Reshaping a minibinder against a Rho-GAP domain

A tryptophan on a helix of the target, a Rho-GAP domain-containing protein from Bilateria, was the most distinctive residue of the binding site. Leucines and valines made up much of the remaining surface, along with polar and acidic side chains. Facing it was a three-helix minibinder of 80 residues.

Target sequence: MCENWKFPEDGIYRFDASVPASLLKLWLRQLHEPLIPYDVYPRCSKASEDVNDAICIVSNDSNLLPDDNKLVLAYVIRFLQVFAAPSTVAHTKMDANNLAMVMAPNLLRSKVIDSRTVLDQAKREMSFVRLLILHWDTSFMEDVE

Starting binder: SKIEKRMFRLLFKGRPDLTEEDLDKIIDYNHKVAGEEFLEYAEAMGYSEEEREKYKKYLEELKKEQKKIMKKALIELKAQ

Modelled complex:
Amino acid sequence: MCENWKFPEDGIYRFDASVPASLLKLWLRQLHEPLIPYDVYPRCSKASEDVNDAICIVSNDSNLLPDDNKLVLAYVIRFLQVFAAPSTVAHTKMDANNLAMVMAPNLLRSKVIDSRTVLDQAKREMSFVRLLILHWDTSFMEDVE
Amino acid sequence: SKIEKRMFRLLFKGRPDLTEEDLDKIIDYNHKVAGEEFLEYAEAMGYSEEEREKYKKYLEELKKEQKKIMKKALIELKAQ
Repeated sequence: MCENWKFPEDGIYRFDASVPASLLKLWLRQLHEPLIPYDVYPRCSKASEDVNDAICIVSNDSNLLPDDNKLVLAYVIRFLQVFAAPSTVAHTKMDANNLAMVMAPNLLRSKVIDSRTVLDQAKREMSFVRLLILHWDTSFMEDVE
Repeated sequence: SKIEKRMFRLLFKGRPDLTEEDLDKIIDYNHKVAGEEFLEYAEAMGYSEEEREKYKKYLEELKKEQKKIMKKALIELKAQ
């Protein structure tokens, strides 16, 4: 179902991965507010080490994320899940940890900038996204297309 | 796609006065930056000139497609 994503036979396979990921990151940076809104961010930061809390935030039952935000987030996470597959990671050397590190700054950030806590905030942001990559069941996106 | 329409709807959130020209500029800017990032990657990985030209062509085609999707989504959003 990730048909926008193909490896060319002439060896430009990283090109296909890099281009959609880069454009997705850049589009996410154009939003007026992060995809995970500022008022939801504290919940995500607190949930960064608790799988059940993280999944609860994004679930259909929570109402914390508006529908558009939730579905686009599911699309992004499902995109990352394709590249987190063990066979792909063996080729690219980008596991779920690395994928989360690249994408988290584009998905969520604190409204309040505090230089003393910025590294800890970044770690929690990456950890939250990693939990979604590993544990959020995005199979419902197969039906949304 | 339906996801692309939602992405454009999110882009308009807080910016309801964006025009087609504004969105064109955003798409052009994003593809310029993505092309620059690819060039850095291509140099690090030793891509040939032929491989780089294939990428430039692919990026240009992708940009045209995104602009088509944007125009369609904008018409639908303005019709509400």

All structures were modelled, and their effects on binding were predicted rather than measured. Each candidate carried one swap in the binder and was compared with the template, meaning the best design so far.

The first candidate, p.His31Tyr in helix 2, left computed binding about the same. Both rings rested against target Leu23, so the larger side chain kept the existing contact without finding a new partner. The starting design remained the template.

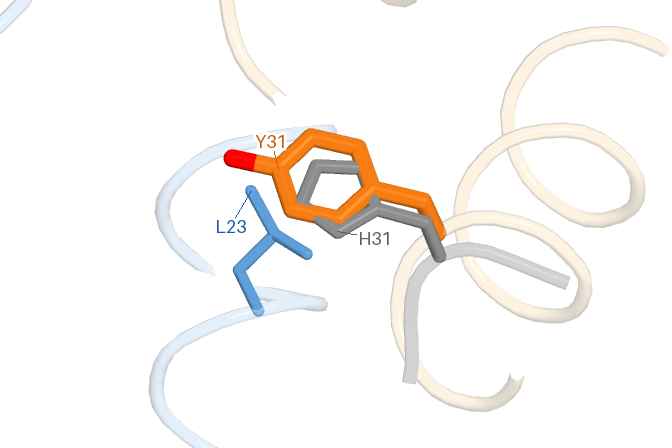
The p.His31Tyr swap beside target Leu23, with the old side chain gray, the new one orange and target residues blue. Dashes in these pictures mark polar contacts in a single prediction; only those that persist from model to model count as bonds in the text.

At the binder's N-terminus, p.Ser1Gly had no clear predicted effect and was set aside. Serine had made no lasting contact, and glycine only grazed target Glu145, so little was at stake.

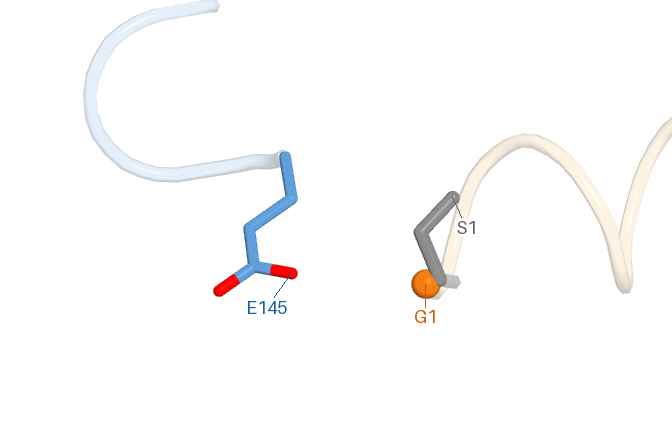
The p.Ser1Gly swap with target Glu145.

In helix 3, p.Met70Trp was predicted to boost binding. Methionine had no steady partner, whereas the new tryptophan lay against target Trp27. Its broad indole ring probably covered nonpolar surface that methionine had left open. Binder Ile26 and Tyr41 lost their respective contacts with target Gln30 and Arg14, but the candidate still became the template.

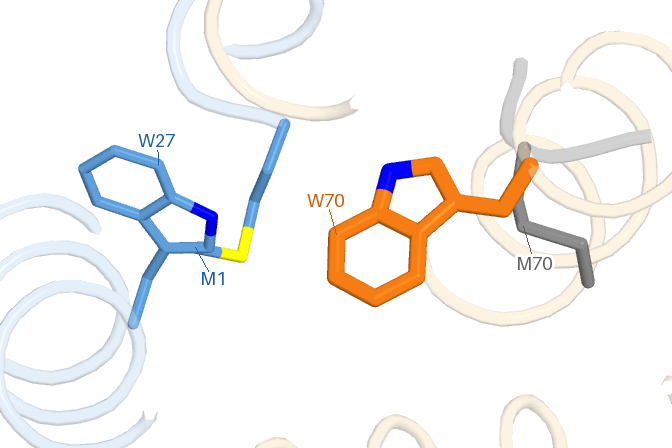
The p.Met70Trp swap with target Met1 and Trp27.

With p.Met7Phe in helix 1, computed binding held level. Phenylalanine kept the contacts with target Trp27 and Val72 and also reached Leu28 and Leu31. However, binder Leu10 came away from target Trp27 and Val72, and binder Asn30 lost a hydrogen bond to target Gln30. The gains and losses may have cancelled, and methionine stayed.

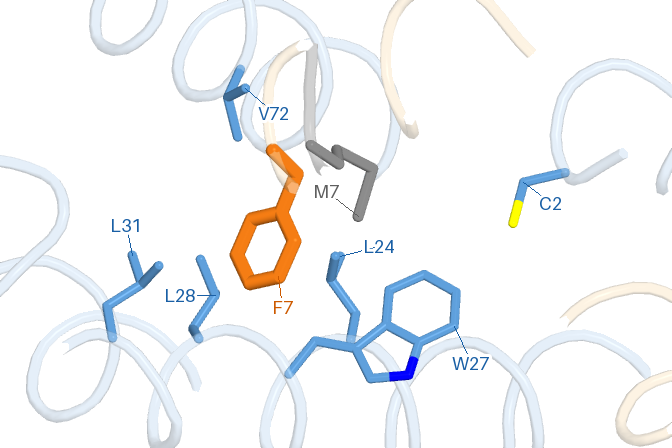
The p.Met7Phe swap among target Trp27, Leu28, Leu31 and Val72.

The swap p.Asp22Glu in helix 2 was predicted to stabilize the complex. It lengthened the side chain while keeping its negative charge, yet neither residue touched the target consistently. Elsewhere, binder Ile3 gained a contact with target Val144, but the contacts offered no clear explanation. Glu22 joined Trp70 in the template.

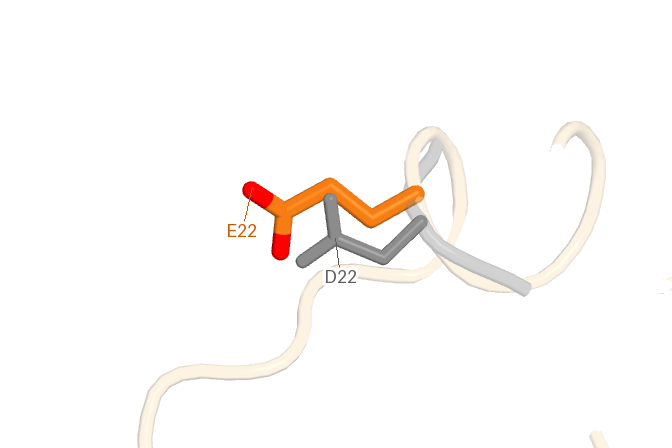
The p.Asp22Glu swap, with no target residue near enough to be drawn.

In helix 1, p.Leu10Val sent computed binding down. Leucine had fitted against target Trp27, Asp68, Asn69 and Val72. In a shifted pose, valine kept Asp68 and Asn69 and picked up Leu31 on the target, but lost Trp27 and Val72. Being shorter and branched nearer the backbone, valine probably filled this space less well.

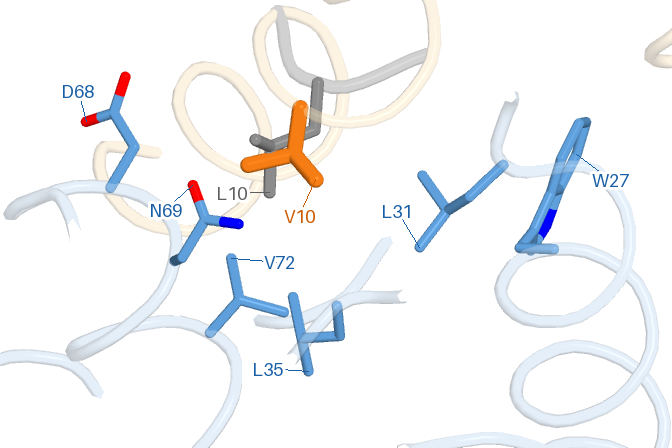
The p.Leu10Val swap with target Trp27, Leu31, Asp68, Asn69 and Val72.

At the same position, p.Leu10Ser was predicted to diminish binding sharply. The binder could not be placed reliably, so no new contacts could be read. Serine is small and polar, and presumably gave up much more of leucine's hydrophobic packing than valine had. The template kept Leu10.

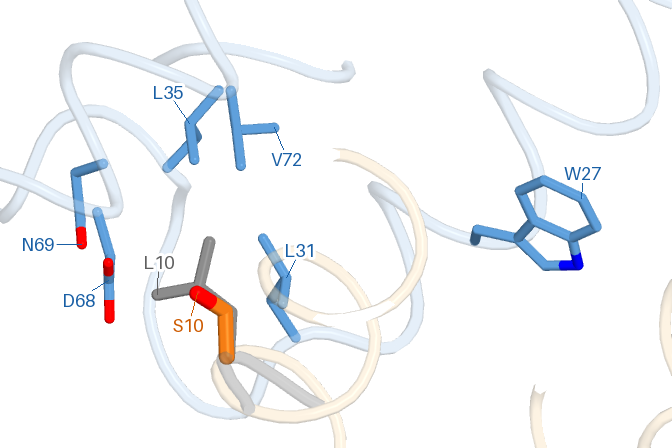
The p.Leu10Ser swap with target Trp27, Asp68, Asn69 and Val72.

The candidate carrying p.Tyr41Leu in helix 2 was predicted to bind about as well as the template. Tyrosine had leaned on target Ser18, while leucine met target Phe15 instead. Trading a polar partner for a nonpolar one brought no evident advantage, and tyrosine was retained.

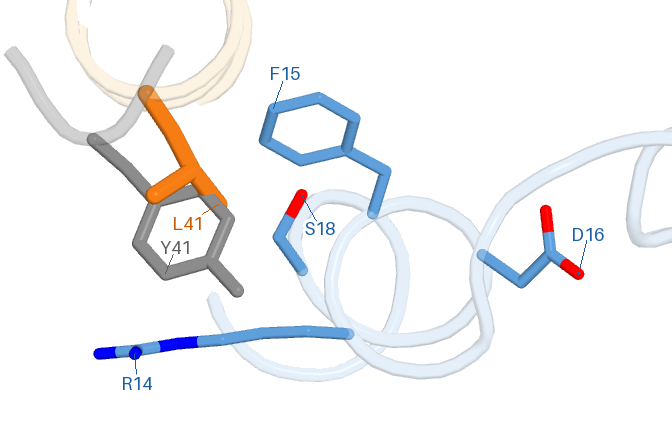
The p.Tyr41Leu swap near target Phe15 and Ser18.

In helix 1, p.Glu4Ala left the predicted stability of the complex essentially unchanged. Glutamate had touched target Met1 and hydrogen-bonded to its backbone. Alanine did neither, and the binder settled somewhat differently. A bond to a chain end, which is often mobile, may have been worth little. The swap was not kept.

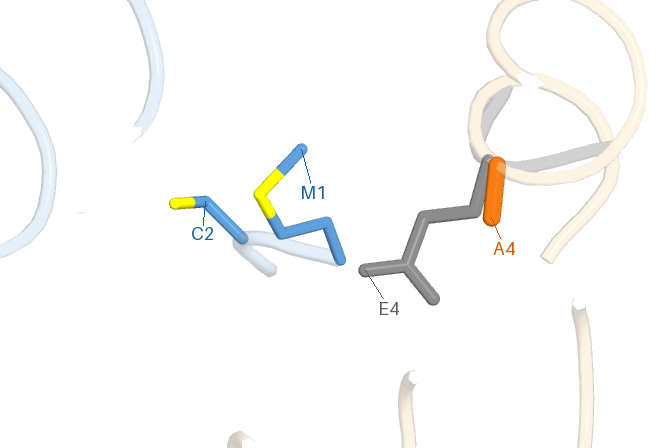
The p.Glu4Ala swap beside target Met1 and Cys2.

Further along that helix, p.Arg6Glu was predicted to destabilize the complex. Arginine had formed a salt bridge with target Asp68 and lain against target Leu71. Glutamate still reached the leucine but put a negative charge next to the aspartate, probably turning attraction into repulsion.

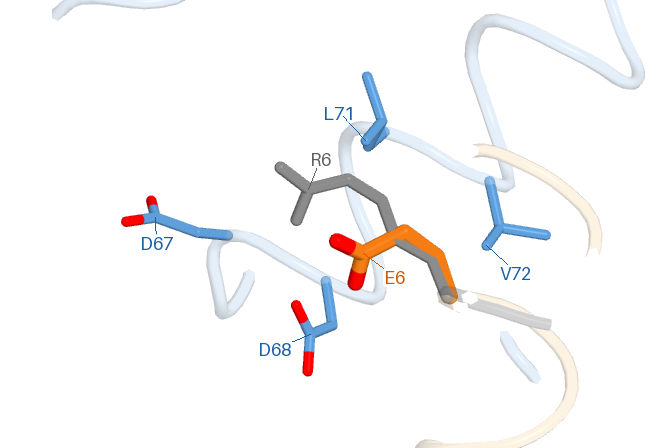
The p.Arg6Glu swap with target Asp67, Asp68 and Leu71.

With p.Arg6Tyr, computed binding also went down. Tyrosine touched both target Asp68 and Leu71 but made no salt bridge, suggesting that packing alone could not replace the polar interaction. Binder Ile3 also traded target Met141 and Val144 for Val72, which may have contributed.

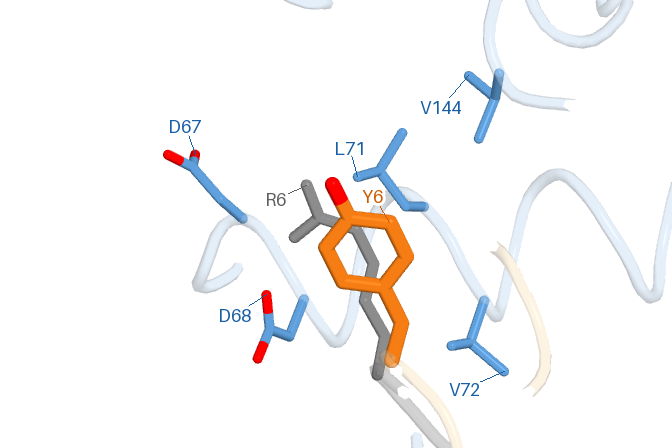
The p.Arg6Tyr swap with target Asp68, Leu71, Val72 and Val144.

Another swap there, p.Arg6His, made little difference to computed binding. The pose shifted, and histidine hydrogen-bonded to target Asp68 while staying against target Leu71. Taken together, these candidates suggested that the aspartate needed a polar partner, though not necessarily a salt bridge. Arg6 stayed in the template.

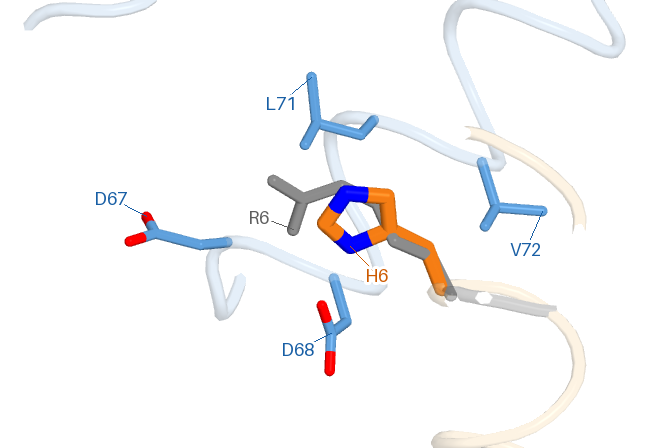
The p.Arg6His swap with target Asp68 and Leu71.

In the loop between helices 2 and 3, p.Tyr47Phe was predicted neither to boost nor to diminish binding. Tyrosine had only brushed target Arg14, and without its hydroxyl the ring settled against target Phe15. As at binder position 41, reaching this phenylalanine seemed to add little, and the template stood.

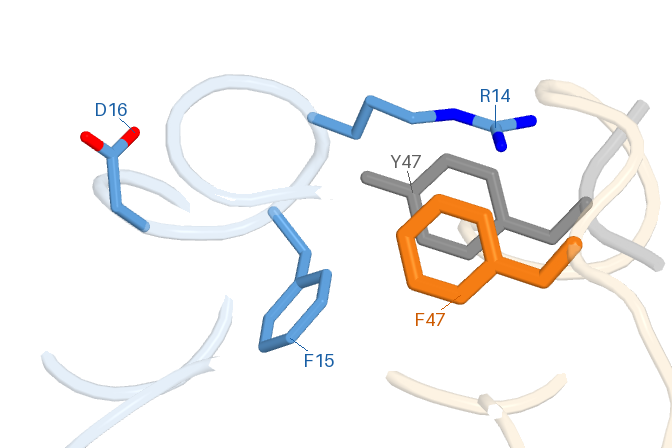
The p.Tyr47Phe swap near target Arg14, Phe15 and Asp16.

The helix 2 swap p.Ala34Met was predicted to diminish binding. Alanine had sat against target Leu23. Methionine reached target Val19 and Ser22 as well, but the binder moved. The added contacts may have come at the cost of a close fit that the small methyl group allowed, so alanine was retained.

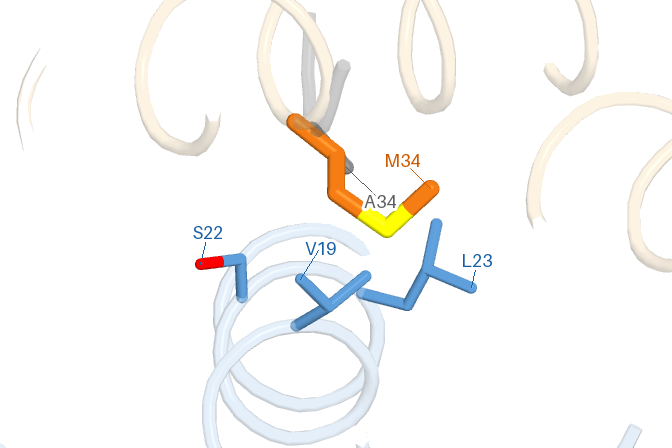
The p.Ala34Met swap with target Val19, Ser22 and Leu23.

After p.Tyr58Trp in helix 3, computed binding stayed roughly where it was. Tyrosine's contact with target Phe15 gave way to packing against target Val19 and Pro20 and a hydrogen bond to the backbone of target Lys6. These richer contacts brought no predicted benefit, for no obvious reason, and the swap was dropped.

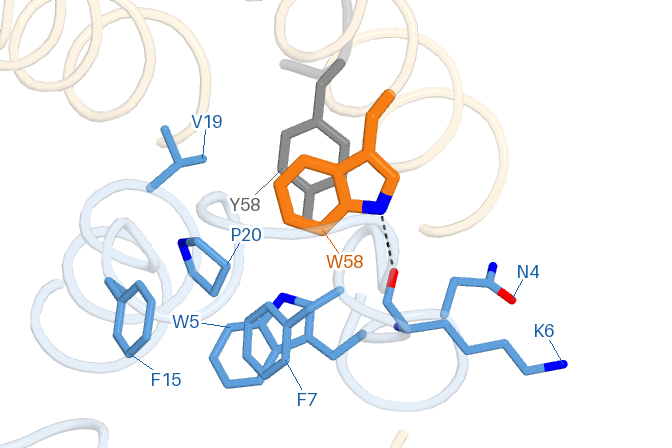
The p.Tyr58Trp swap with target Lys6, Phe15, Val19 and Pro20.

Also in helix 3, p.Tyr55Arg was predicted to stabilize the complex. Tyrosine had contacted target Phe15, whereas arginine lay against target Pro8 in an altered pose. Binder Tyr41 now hydrogen-bonded to the backbone of target Ile12 and touched target Ala17. Since arginine made no salt bridge, the gain may have come from this reseating. The candidate became the template.

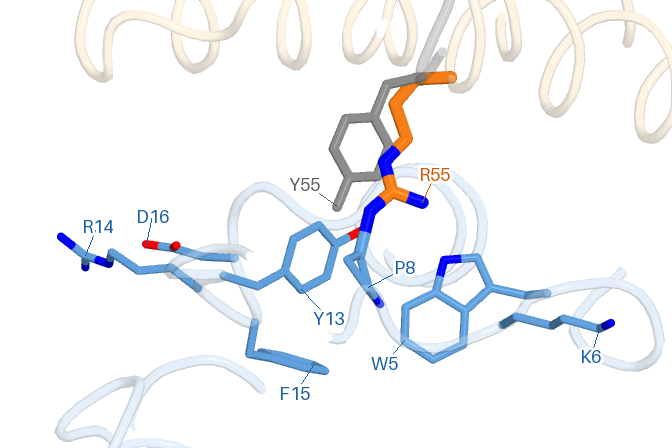
The p.Tyr55Arg swap with target Pro8, Tyr13 and Phe15.

Back in helix 2, p.His31Phe lowered computed binding and was discarded. Phenylalanine met target Leu23 just as histidine had, but binder Tyr41 lost its links to target Ile12 and Ala17. Tyrosine had been tolerated at position 31, so a ring with a polar group may have suited it better, although that comparison involved an earlier template.

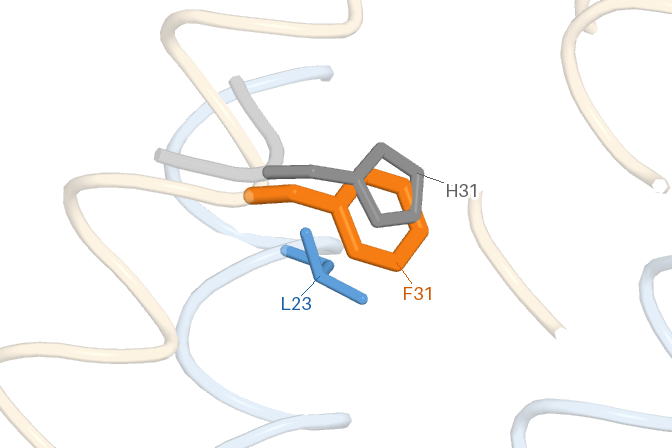
The p.His31Phe swap beside target Leu23.

At the N-terminus, p.Ser1Asn produced no appreciable change in computed binding and was not carried forward. Serine's faint contact with target Glu3 disappeared. So did the hydrogen bond from binder Tyr41 to target Ile12, which suggested that this bond alone was not decisive.

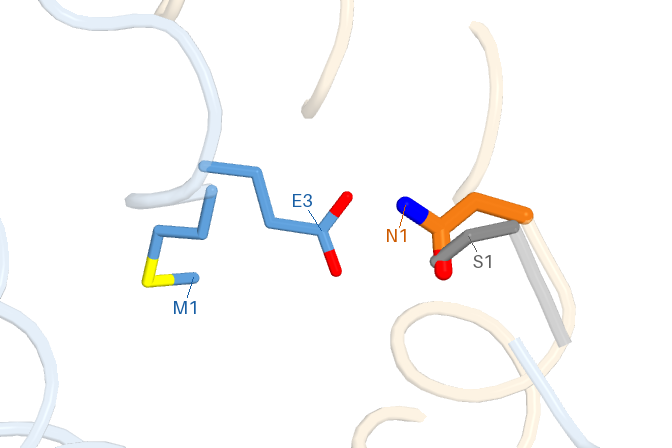
The p.Ser1Asn swap with target Met1 and Glu3.

In helix 2, p.Phe38His was predicted to destabilize the complex. Both side chains touched target Val19, so the difference probably lay in their chemistry. Histidine's smaller, more polar ring is a poorer match for a purely hydrocarbon side chain. Phe38 was retained.

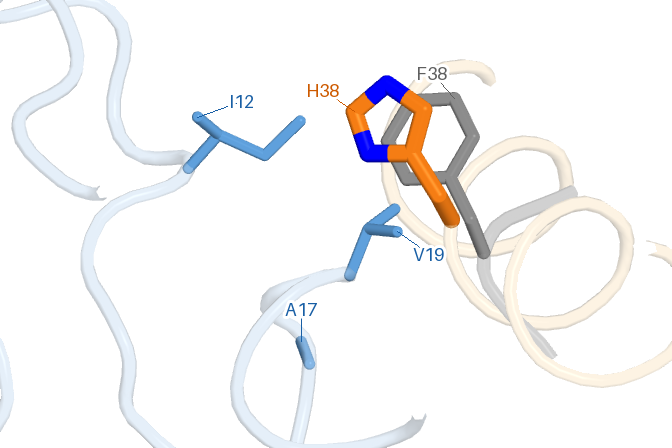
The p.Phe38His swap with target Ile12, Ala17 and Val19.

The best design overall combined p.Met70Trp, p.Asp22Glu and p.Tyr55Arg. Its computed binding was far better than that of the starting binder, and its interface was modelled with confidence.

Final binder: SKIEKRMFRLLFKGRPDLTEEELDKIIDYNHKVAGEEFLEYAEAMGYSEEEREKRKKYLEELKKEQKKIWKKALIELKAQ

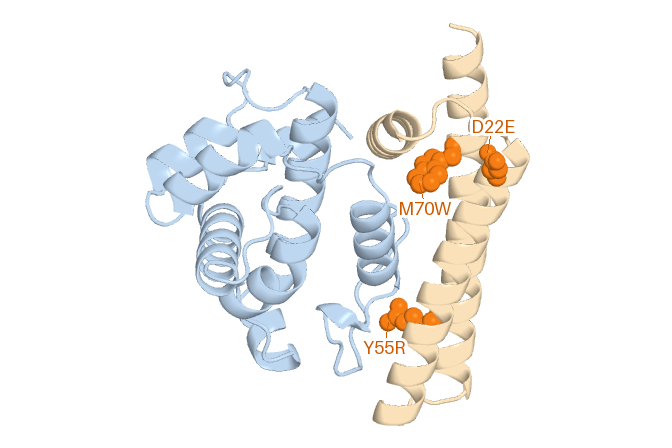
The whole final complex, with the target pale blue, the binder pale orange and the side chains that differ from the start as orange spheres.

The predictions favored a binder that covered target Trp27 and its neighbors with hydrophobic side chains. Binder Met7 and Leu10 contacted both target Trp27 and Val72, binder Trp70 added an aromatic partner for the tryptophan, and binder Ile3 extended the packing to target Leu71, Tyr75 and Met141. Target Asp68 was best served by arginine or histidine at binder position 6, with binder Arg9 also supplying a salt bridge.

Against target Val19 and Leu23, the favored binder residues were a polar ring at 31, a small side chain at 34 and a nonpolar ring at 38. Arginine at 55 and glutamate at 22 were also preferred, for less certain reasons. The changes to avoid, by these predictions, were a shorter or polar residue at 10, an acid or tyrosine at 6, phenylalanine at 31, extra bulk at 34 and a polar ring at 38.